Side-chain swaps in a nanobody against RsfS

The target is ribosomal silencing factor RsfS from Ichthyocystis.

Target sequence: MDDLLHQLIINTLETHKAQDVVFLDTSSFSTIFDSMIVASVGNPRHVQALGRYLVEALRKDKYQIVGVEGEGDGNWILIDAGVTIIHIMLTEVREYYAIEELWNKSPGSSRK

Starting nanobody, numbered sequentially along the chain: EVQLVESGGGLVQAGGSLRLSCVASGISLNYFYMAWYRQPPGNERDWVATIFAFQTEYADSVKGRFTVSRDNAKNTLYLQMNSLEPEDTATYYCWDQRNDIWGQGTLVTVSS

Predicted starting complex, target first:
């Protein structure tokens, strides 16, 4: 686990008024990434702004950004930072998809 | 209703190529964990490849020969299979983690 990376992400989100920031240790469910951070905000412009601030913060500290999904519509931005996946979502979108619950049920646990 | 439909299977000679498709309806693929599995005749279902966010992972037996990709505009998952071997003969399934659903499968037969 990269504690400095997680701290940068969480501090950036909180500084820019993200709500209900949640950290999930996903290292037992996947070999591709170790952690997931989920946050919500109340309007689409705030989603977009938070995405830009986080990308800028990650680049400034020279962390990897593998890709970014959803930049343009302000509903749900996914930032793939390699070992950590970040979700920035409108509150109602987060409630609808309830993505945190998916990672309580390991992807490997439903296979065989 | 959520559905996954695989296609693109068929009979191919060893060394050949096939591209499988998995078209999703009732769900959006772009933010979710998806995988390809295969079931050889008379055997259990084996994991083949995973895609999540901007990252992919492959079973050792297919690394360098198979490529998974996603087209979010068409809501379609692909499996490009190159350098096919008789041991790749199987029914291929796509799997959606969020809903824990499988497609009907598409049969790939590789003849020597």
């Amino acid at each position: 686990m990269d504690d400095l990376l997680h701290q940068l992400i969480i501090n950036t989100l909180e500084t820019h008024k993200a709500q209900d920031v949640v950290f999930l240790d996903t290292s037992s469910f996947s070999t591709i990434f170790d952690s997931m951070i989920v946050a919500s905000v109340g309007n689409p412009r705030h989603v977009q702004a938070l995405g830009r601030y986080l990308v800028e913060a990650l680049r400034k500290d020279k962390y990897q950004i593998v890709g970014v999904e959803g930049e343009g519509d302000g509903n749900w931005i996914l930032i793939d930072a390699g070992v950590t996946i970040i979700h920035i979502m409108l509150t109602e979108v987060r409630e609808y998809y309830a993505i945190e619950e998916l990672w309580n049920k390991s992807p490997g646990s439903s296979r065989k | 209703e959520v559905q996954l439909v695989e296609s693109g299977g068929g009979l191919v000679q060893a060394g050949g190529s096939l591209r499988l498709s998995c078209v999703a309806s009732g769900i959006s693929l772009n933010y979710f964990y998806m995988a390809w599995y295969r079931q050889p005749p008379g055997n259990e279902r084996d994991w083949v490849a995973t895609i999540f966010a901007f990252q992919t992972e492959y079973a050792d037996s297919v690394k360098g020969r198979f490529t998974v990709s996603r087209d979010n505009a068409k809501n379609t998952l692909y499996l490009q299979m190159n350098s096919l071997e008789p041991e790749d003969t199987a029914t291929y399934y796509c799997w959606d983690q969020r809903n824990d659903i499988w497609g009907q499968g598409t049969l790939v037969t590789v003849s020597s």

All structures here, and all verdicts on whether a swap strengthens, weakens or maintains binding, come from computation rather than measurement.

1. The first mutant swaps Q to G at position 97 in the nanobody's CDR3, where the glutamine grazes target L102 and W103. Predicted affinity falls, and the starting design remains the running best. Glycine only brushes target L102, and binder Y33 loses its packing against target W103, so the cost may be partly indirect.

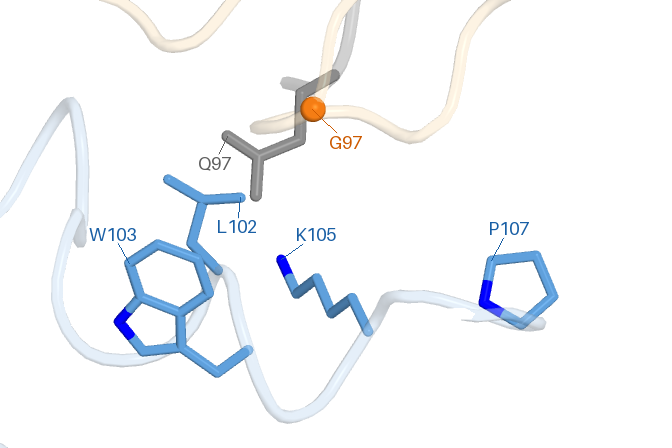
Q to G at position 97 near target L102, W103, K105 and P107, with the old side chain gray, the new one orange and target residues blue. Each close-up shows one of several predicted models, with close polar atoms joined by dashes; the discussion ignores those that don't recur across predictions.

2. This mutant combines N to K at position 30, F to I at 32 and Y to E at 33 in CDR1 with Q to Y at 55 in CDR2. The old CDR1 residues rest against target E69, W76, Y97 and W103, while Q55 touches target I32 and hydrogen-bonds to D80 and the G82 backbone. Computed binding drops sharply. The nanobody cannot be placed reliably, and no single swap can be blamed.

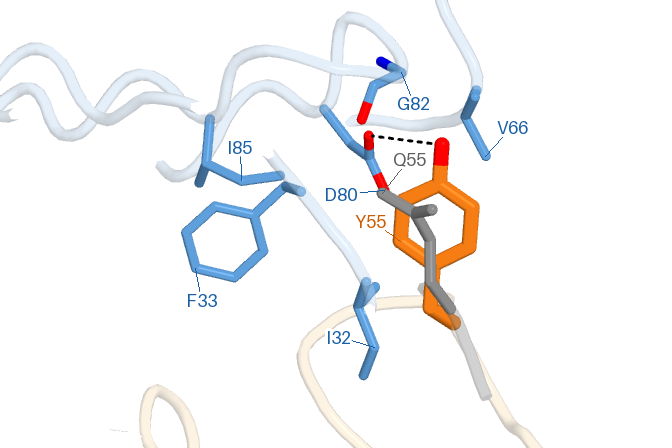
Q to Y at position 55, with target I32, D80 and G82.

3. Next comes D to N at position 100, a CDR3 site with no lasting target contact. Predicted affinity is essentially unchanged, and the aspartate stays. Asparagine also finds no partner, suggesting that this charge matters little, although binder F52 slips off target W103.

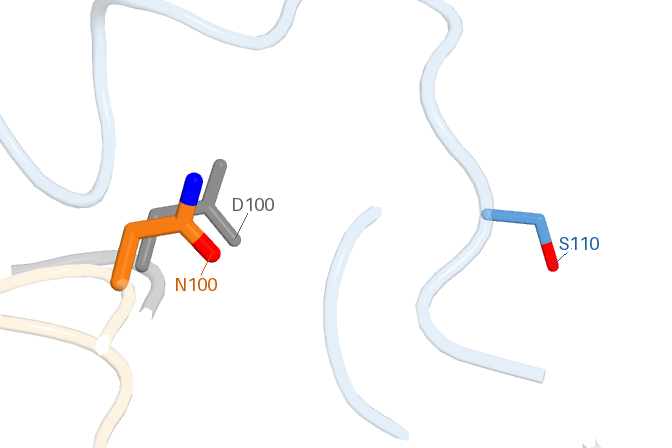
D to N at position 100, with target S110.

4. The swaps are Y to F at position 31, F to A at 52, F to L at 54 and Q to R at 97. Binder Y31 hydrogen-bonds to the target's W76 backbone, F52 nestles among target F33, M36, I85 and W103, F54 lines the target strand from V66 to E69, and Q97 grazes target L102 and W103. The set is predicted to destabilize the complex greatly. The nanobody shifts, and although R97 reaches target F29 and W103, F31 disengages and A52 meets only target I32 and F33. Lost aromatic packing is a plausible cause.

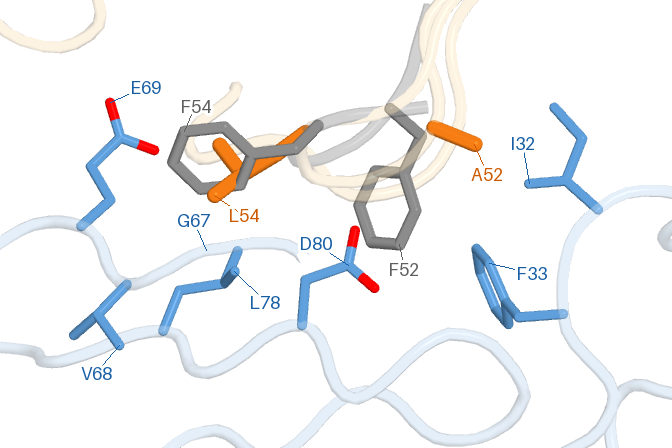
F to L at position 54 and F to A at 52, with target I32, F33, E69, L78 and D80.

5. Q to L at position 55 replaces the CDR2 amide that hydrogen-bonds to target D80 and the G82 backbone. This is expected to hurt badly. No dependable bound arrangement emerges. Leucine is similar in size, but its side chain cannot form hydrogen bonds, which points to those polar links as important.

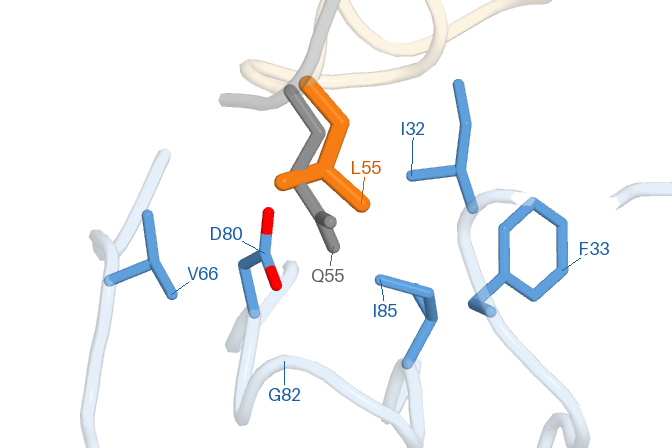
Q to L at position 55, overlaid on the earlier design's pose beside target I32, D80 and G82.

6. F to H at position 32 alters a CDR1 ring lying against target W76 and Y97. Computed binding goes up, making this mutant the running best. Histidine holds no persistent contact, and binder E57 loses its hydrogen bond to target T31, so the contacts do not explain the gain.

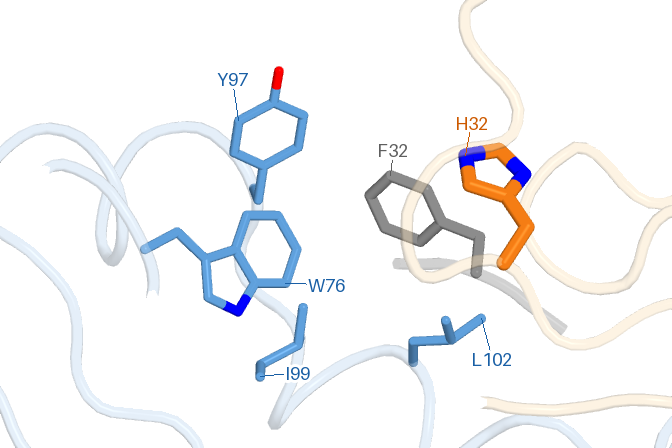
F to H at position 32, with target W76, Y97, I99 and L102.

7. Here Y to F at position 31 joins Y to W at 33, F to V at 52 and F to H at 54. The old rings cover much of the site, including target F33, M36, V66 to E69, W76, L78 and W103. Predicted affinity falls steeply. The model settles on no clear placement, perhaps because so much of the packing surface is reshaped at once.

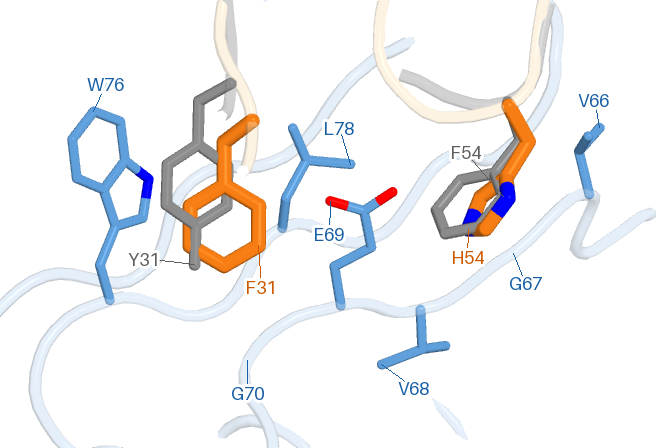
F to H at position 54 and Y to F at 31, with target V66 to G70, W76 and L78.

8. This mutant carries N to R at position 30, H to F at 32, Q to G at 97 and R to F at 98. Beforehand, N30 skims target E69, H32 has no regular partner, Q97 leans on target L102 and W103, and R98 lies against target Y97 and L102, hydrogen-bonding to the Y97 backbone. The combination is predicted to boost binding and becomes the running best. R30 forms a salt bridge with target E69, F32 meets target W76, Y97 and I99, and the G97 backbone hydrogen-bonds to target W103. F98 settles against target M36, I99 and W103, a nonpolar patch that should suit a phenyl ring. Credit cannot be divided here, but the glycine that was unfavorable alone is evidently acceptable in this company.

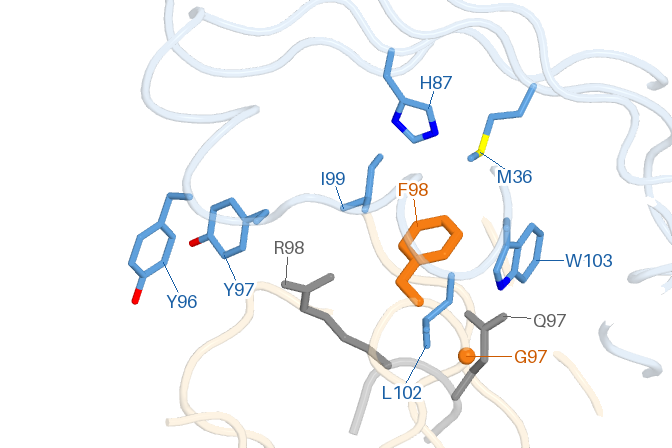
R to F at position 98 and Q to G at 97, with target M36, Y97, I99, L102 and W103.

9. G to L at position 26 and T to I at 56 accompany G to I at 97 and F to W at 98. Binder G26 and T56 lightly touch target Y97 and I32 respectively, G97 bonds to target W103, and F98 occupies the nonpolar patch. Computed binding goes far down. The nanobody moves, I97 lacks the backbone hydrogen bond, and W98 lies against target W76, H87, I99 and L102. Extra bulk in CDR3 may spoil the fit.

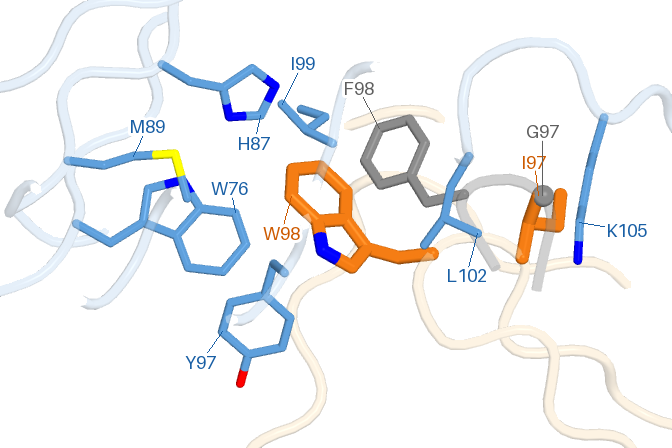
F to W at position 98 and G to I at 97, with target W76, H87, I99, L102 and K105.

10. F to E at position 54 exchanges the CDR2 ring that runs along target V66 to E69, at a residue whose backbone bonds to target D80. The swap is predicted to diminish binding severely. Glutamate packs only against target V66 and brings its negative charge near target E69. Repulsion and lost packing probably both contribute.

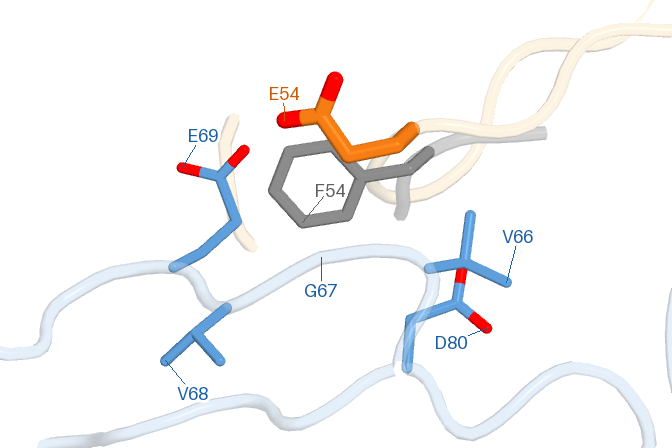
F to E at position 54, with target V66 to E69 and D80.

11. With F to I at position 32, a branched side chain replaces the ring touching target W76, Y97 and I99. Predicted affinity falls. Of those partners, isoleucine keeps only Y97. Reduced packing may matter, but it cannot be the whole story, since histidine fared well in an earlier design without lasting contacts.

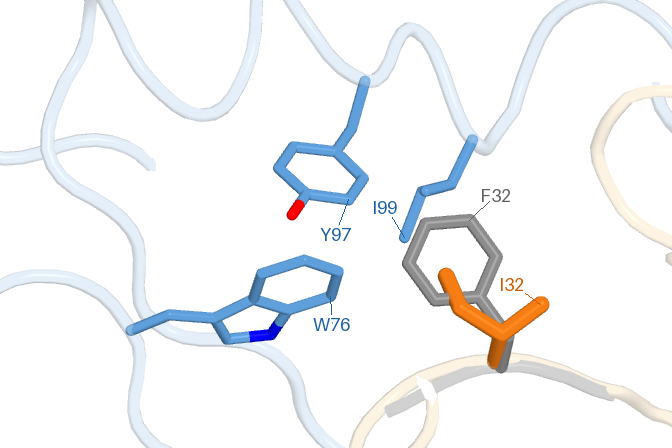
F to I at position 32, with target W76, Y97 and I99.

12. E to Y at position 57 changes a CDR2 residue that hydrogen-bonds to target T31, rests on I32 and pairs with K112. The complex is predicted to be strongly destabilized. No trustworthy geometry is available to inspect, but a rigid, bulky ring may fit poorly against this target loop.

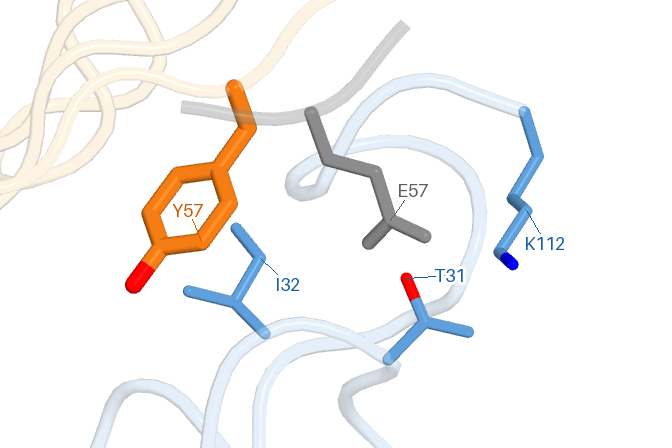
E to Y at position 57, with target T31, I32 and K112.

13. S to P at position 28 affects a CDR1 serine with no consistent hold on the target. Predicted affinity rises, and proline enters the running best. Its ring sits against target W76 and Y97. Proline often packs well on aromatic side chains, and it may also stiffen the loop.

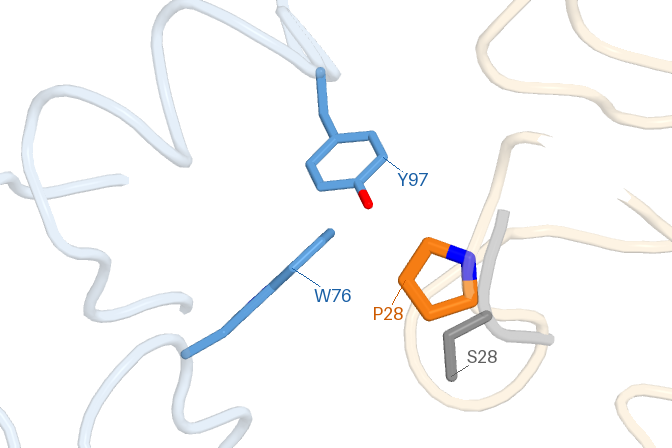
S to P at position 28, with target W76 and Y97.

14. The swaps are F to L at position 32, E to D at 57, G to Y at 97 and D to F at 100. F32 contacts target W76, Y97 and I99, E57 bonds to target T31, G97 bonds to target W103, and D100 brushes target L102. Together the changes are expected to hurt greatly. D57 preserves its predecessor's contacts and F100 reaches target K105 and R111, but L32 disengages and Y97 lacks the backbone bond. These losses may contribute, though neither is isolated.

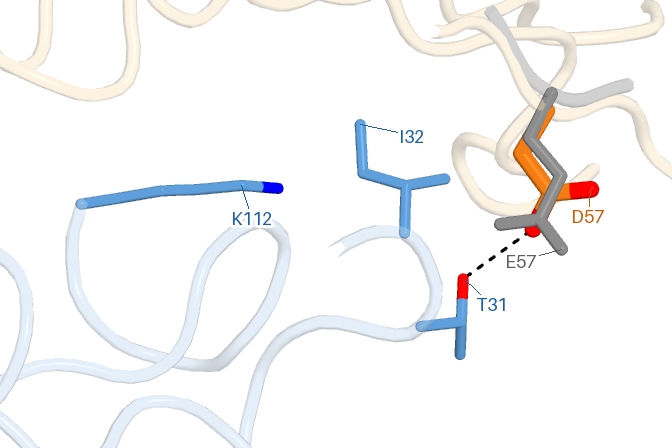
E to D at position 57, with target T31, I32 and K112.

15. F to R at position 98 puts the original arginine in place of the ring on target M36, I99 and W103. Computed binding goes down. Arginine bonds to the backbone of target Y97 and A98 and forms a salt bridge with E101, yet leaves M36 and W103. This single swap supports a contribution from binder F98 itself, probably because covering the nonpolar patch is worth more than polar links that compete with water.

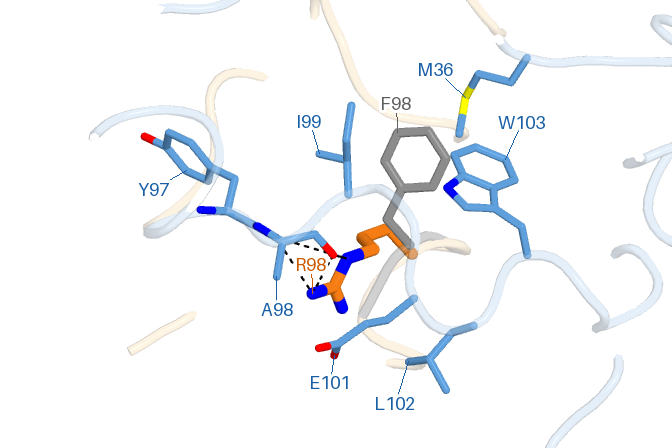
F to R at position 98, with target M36, Y97, A98, I99, E101 and W103.

16. T to G at position 50 removes a CDR2 side chain that just reaches target I32. Predicted binding holds level, and threonine is retained. Glycine makes no lasting contact, while binder E57 gains a hydrogen bond to target S30 and binder W95 meets target F29. The threonine seems to contribute little.

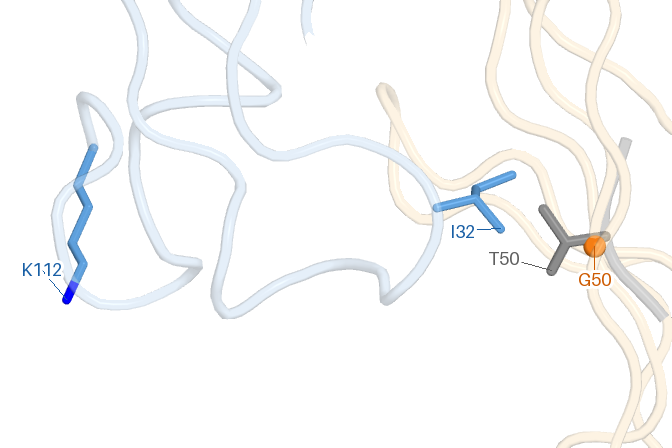
T to G at position 50, with target I32 and K112.

17. Y to W at position 31 enlarges a CDR1 ring that sits among target E69, W76 and L78 and hydrogen-bonds to the W76 backbone. The swap is predicted to diminish binding. Tryptophan keeps the packing partners but not the hydrogen bond, and binder R30 loses the salt bridge it now makes with target D73. Packing alone seems insufficient here.

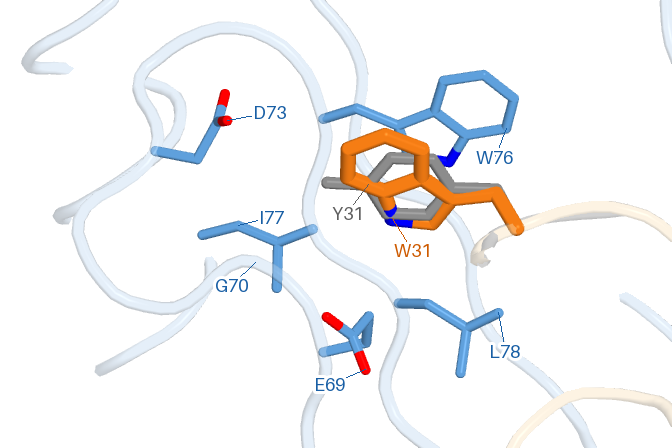
Y to W at position 31, with target E69, D73, W76 and L78.

18. This mutant brings R to F at position 30, Q to I at 55, E to Q at 57 and G to D at 97. The old residues make polar links to target D73, D80 and G82, T31, and W103, respectively. Predicted affinity plunges. All those links vanish, although F30 packs against target E69 and L78, and I55 and Q57 touch target I32. The earlier leucine result makes position 55 a likely contributor.

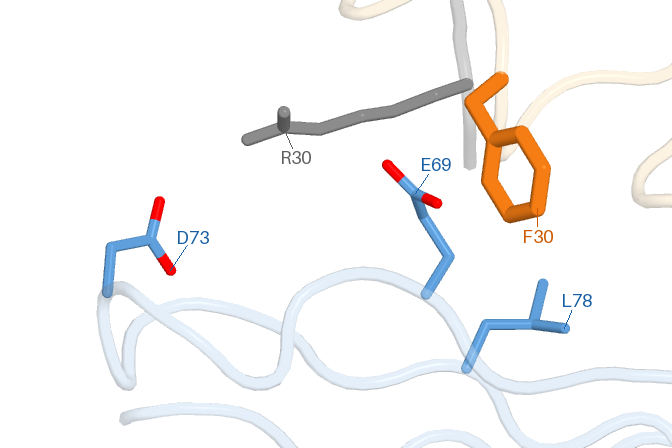
R to F at position 30, with target E69, D73 and L78.

19. E to R at position 57 reverses the charge of the residue that bonds to target T31 and rests on I32. Computed binding stays about the same, so glutamate remains. Arginine keeps the I32 contact without the hydrogen bond. Neither that bond nor negative charge appears essential, which suggests that tyrosine's difficulty here is one of shape.

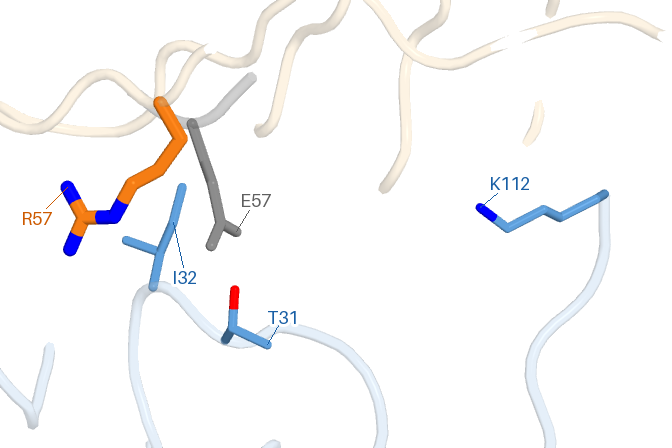
E to R at position 57, with target T31, I32 and K112.

The overall best is mutant 13, which has a confidently modelled interface and far better predicted binding than the start. It carries S to P at position 28, N to R at 30, Q to G at 97 and R to F at 98, with position 32 back at its original phenylalanine.

Final sequence: EVQLVESGGGLVQAGGSLRLSCVASGIPLRYFYMAWYRQPPGNERDWVATIFAFQTEYADSVKGRFTVSRDNAKNTLYLQMNSLEPEDTATYYCWDGFNDIWGQGTLVTVSS

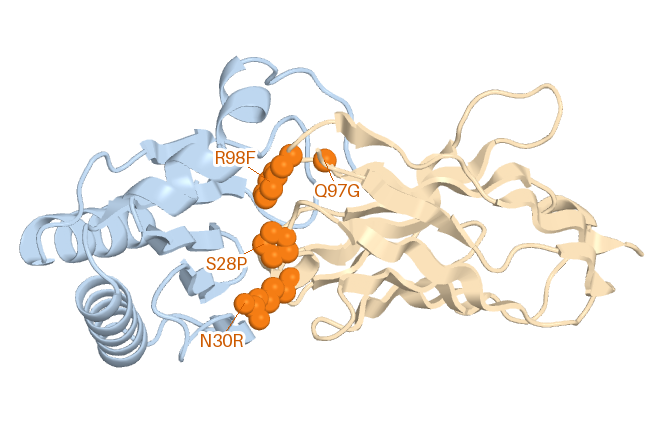
The whole final complex, with the target pale blue, the binder pale orange and side chains that differ from the start as orange spheres.

Against RsfS, the predictions favor a broad aromatic surface held by well-placed hydrogen bonds. In CDR1, that means tyrosine at 31 to reach the target's W76 backbone and proline at 28 against target W76 and Y97. In CDR2, they favor phenylalanine at 54 along target V66 to E69 and glutamine at 55 bonding to target D80 and G82. In CDR3, they favor phenylalanine at 98 on target M36, I99 and W103. Single swaps support each of these choices.

Other preferences rest on combined swaps and are less certain: arginine at 30 near the acidic target E69 and D73, aromatic rings at 33 and 52 around target F33, and glycine at 97 when phenylalanine follows it. At position 32, phenylalanine is preferred to isoleucine, though histidine is favored in an earlier setting. Position 50 tolerates glycine, 57 arginine and 100 asparagine. The predictions argue against a negative charge at 54, a nonpolar side chain at 55, tryptophan at 31, tyrosine at 57, and replacing several of the aromatic residues at 31, 33, 52 and 54 at once.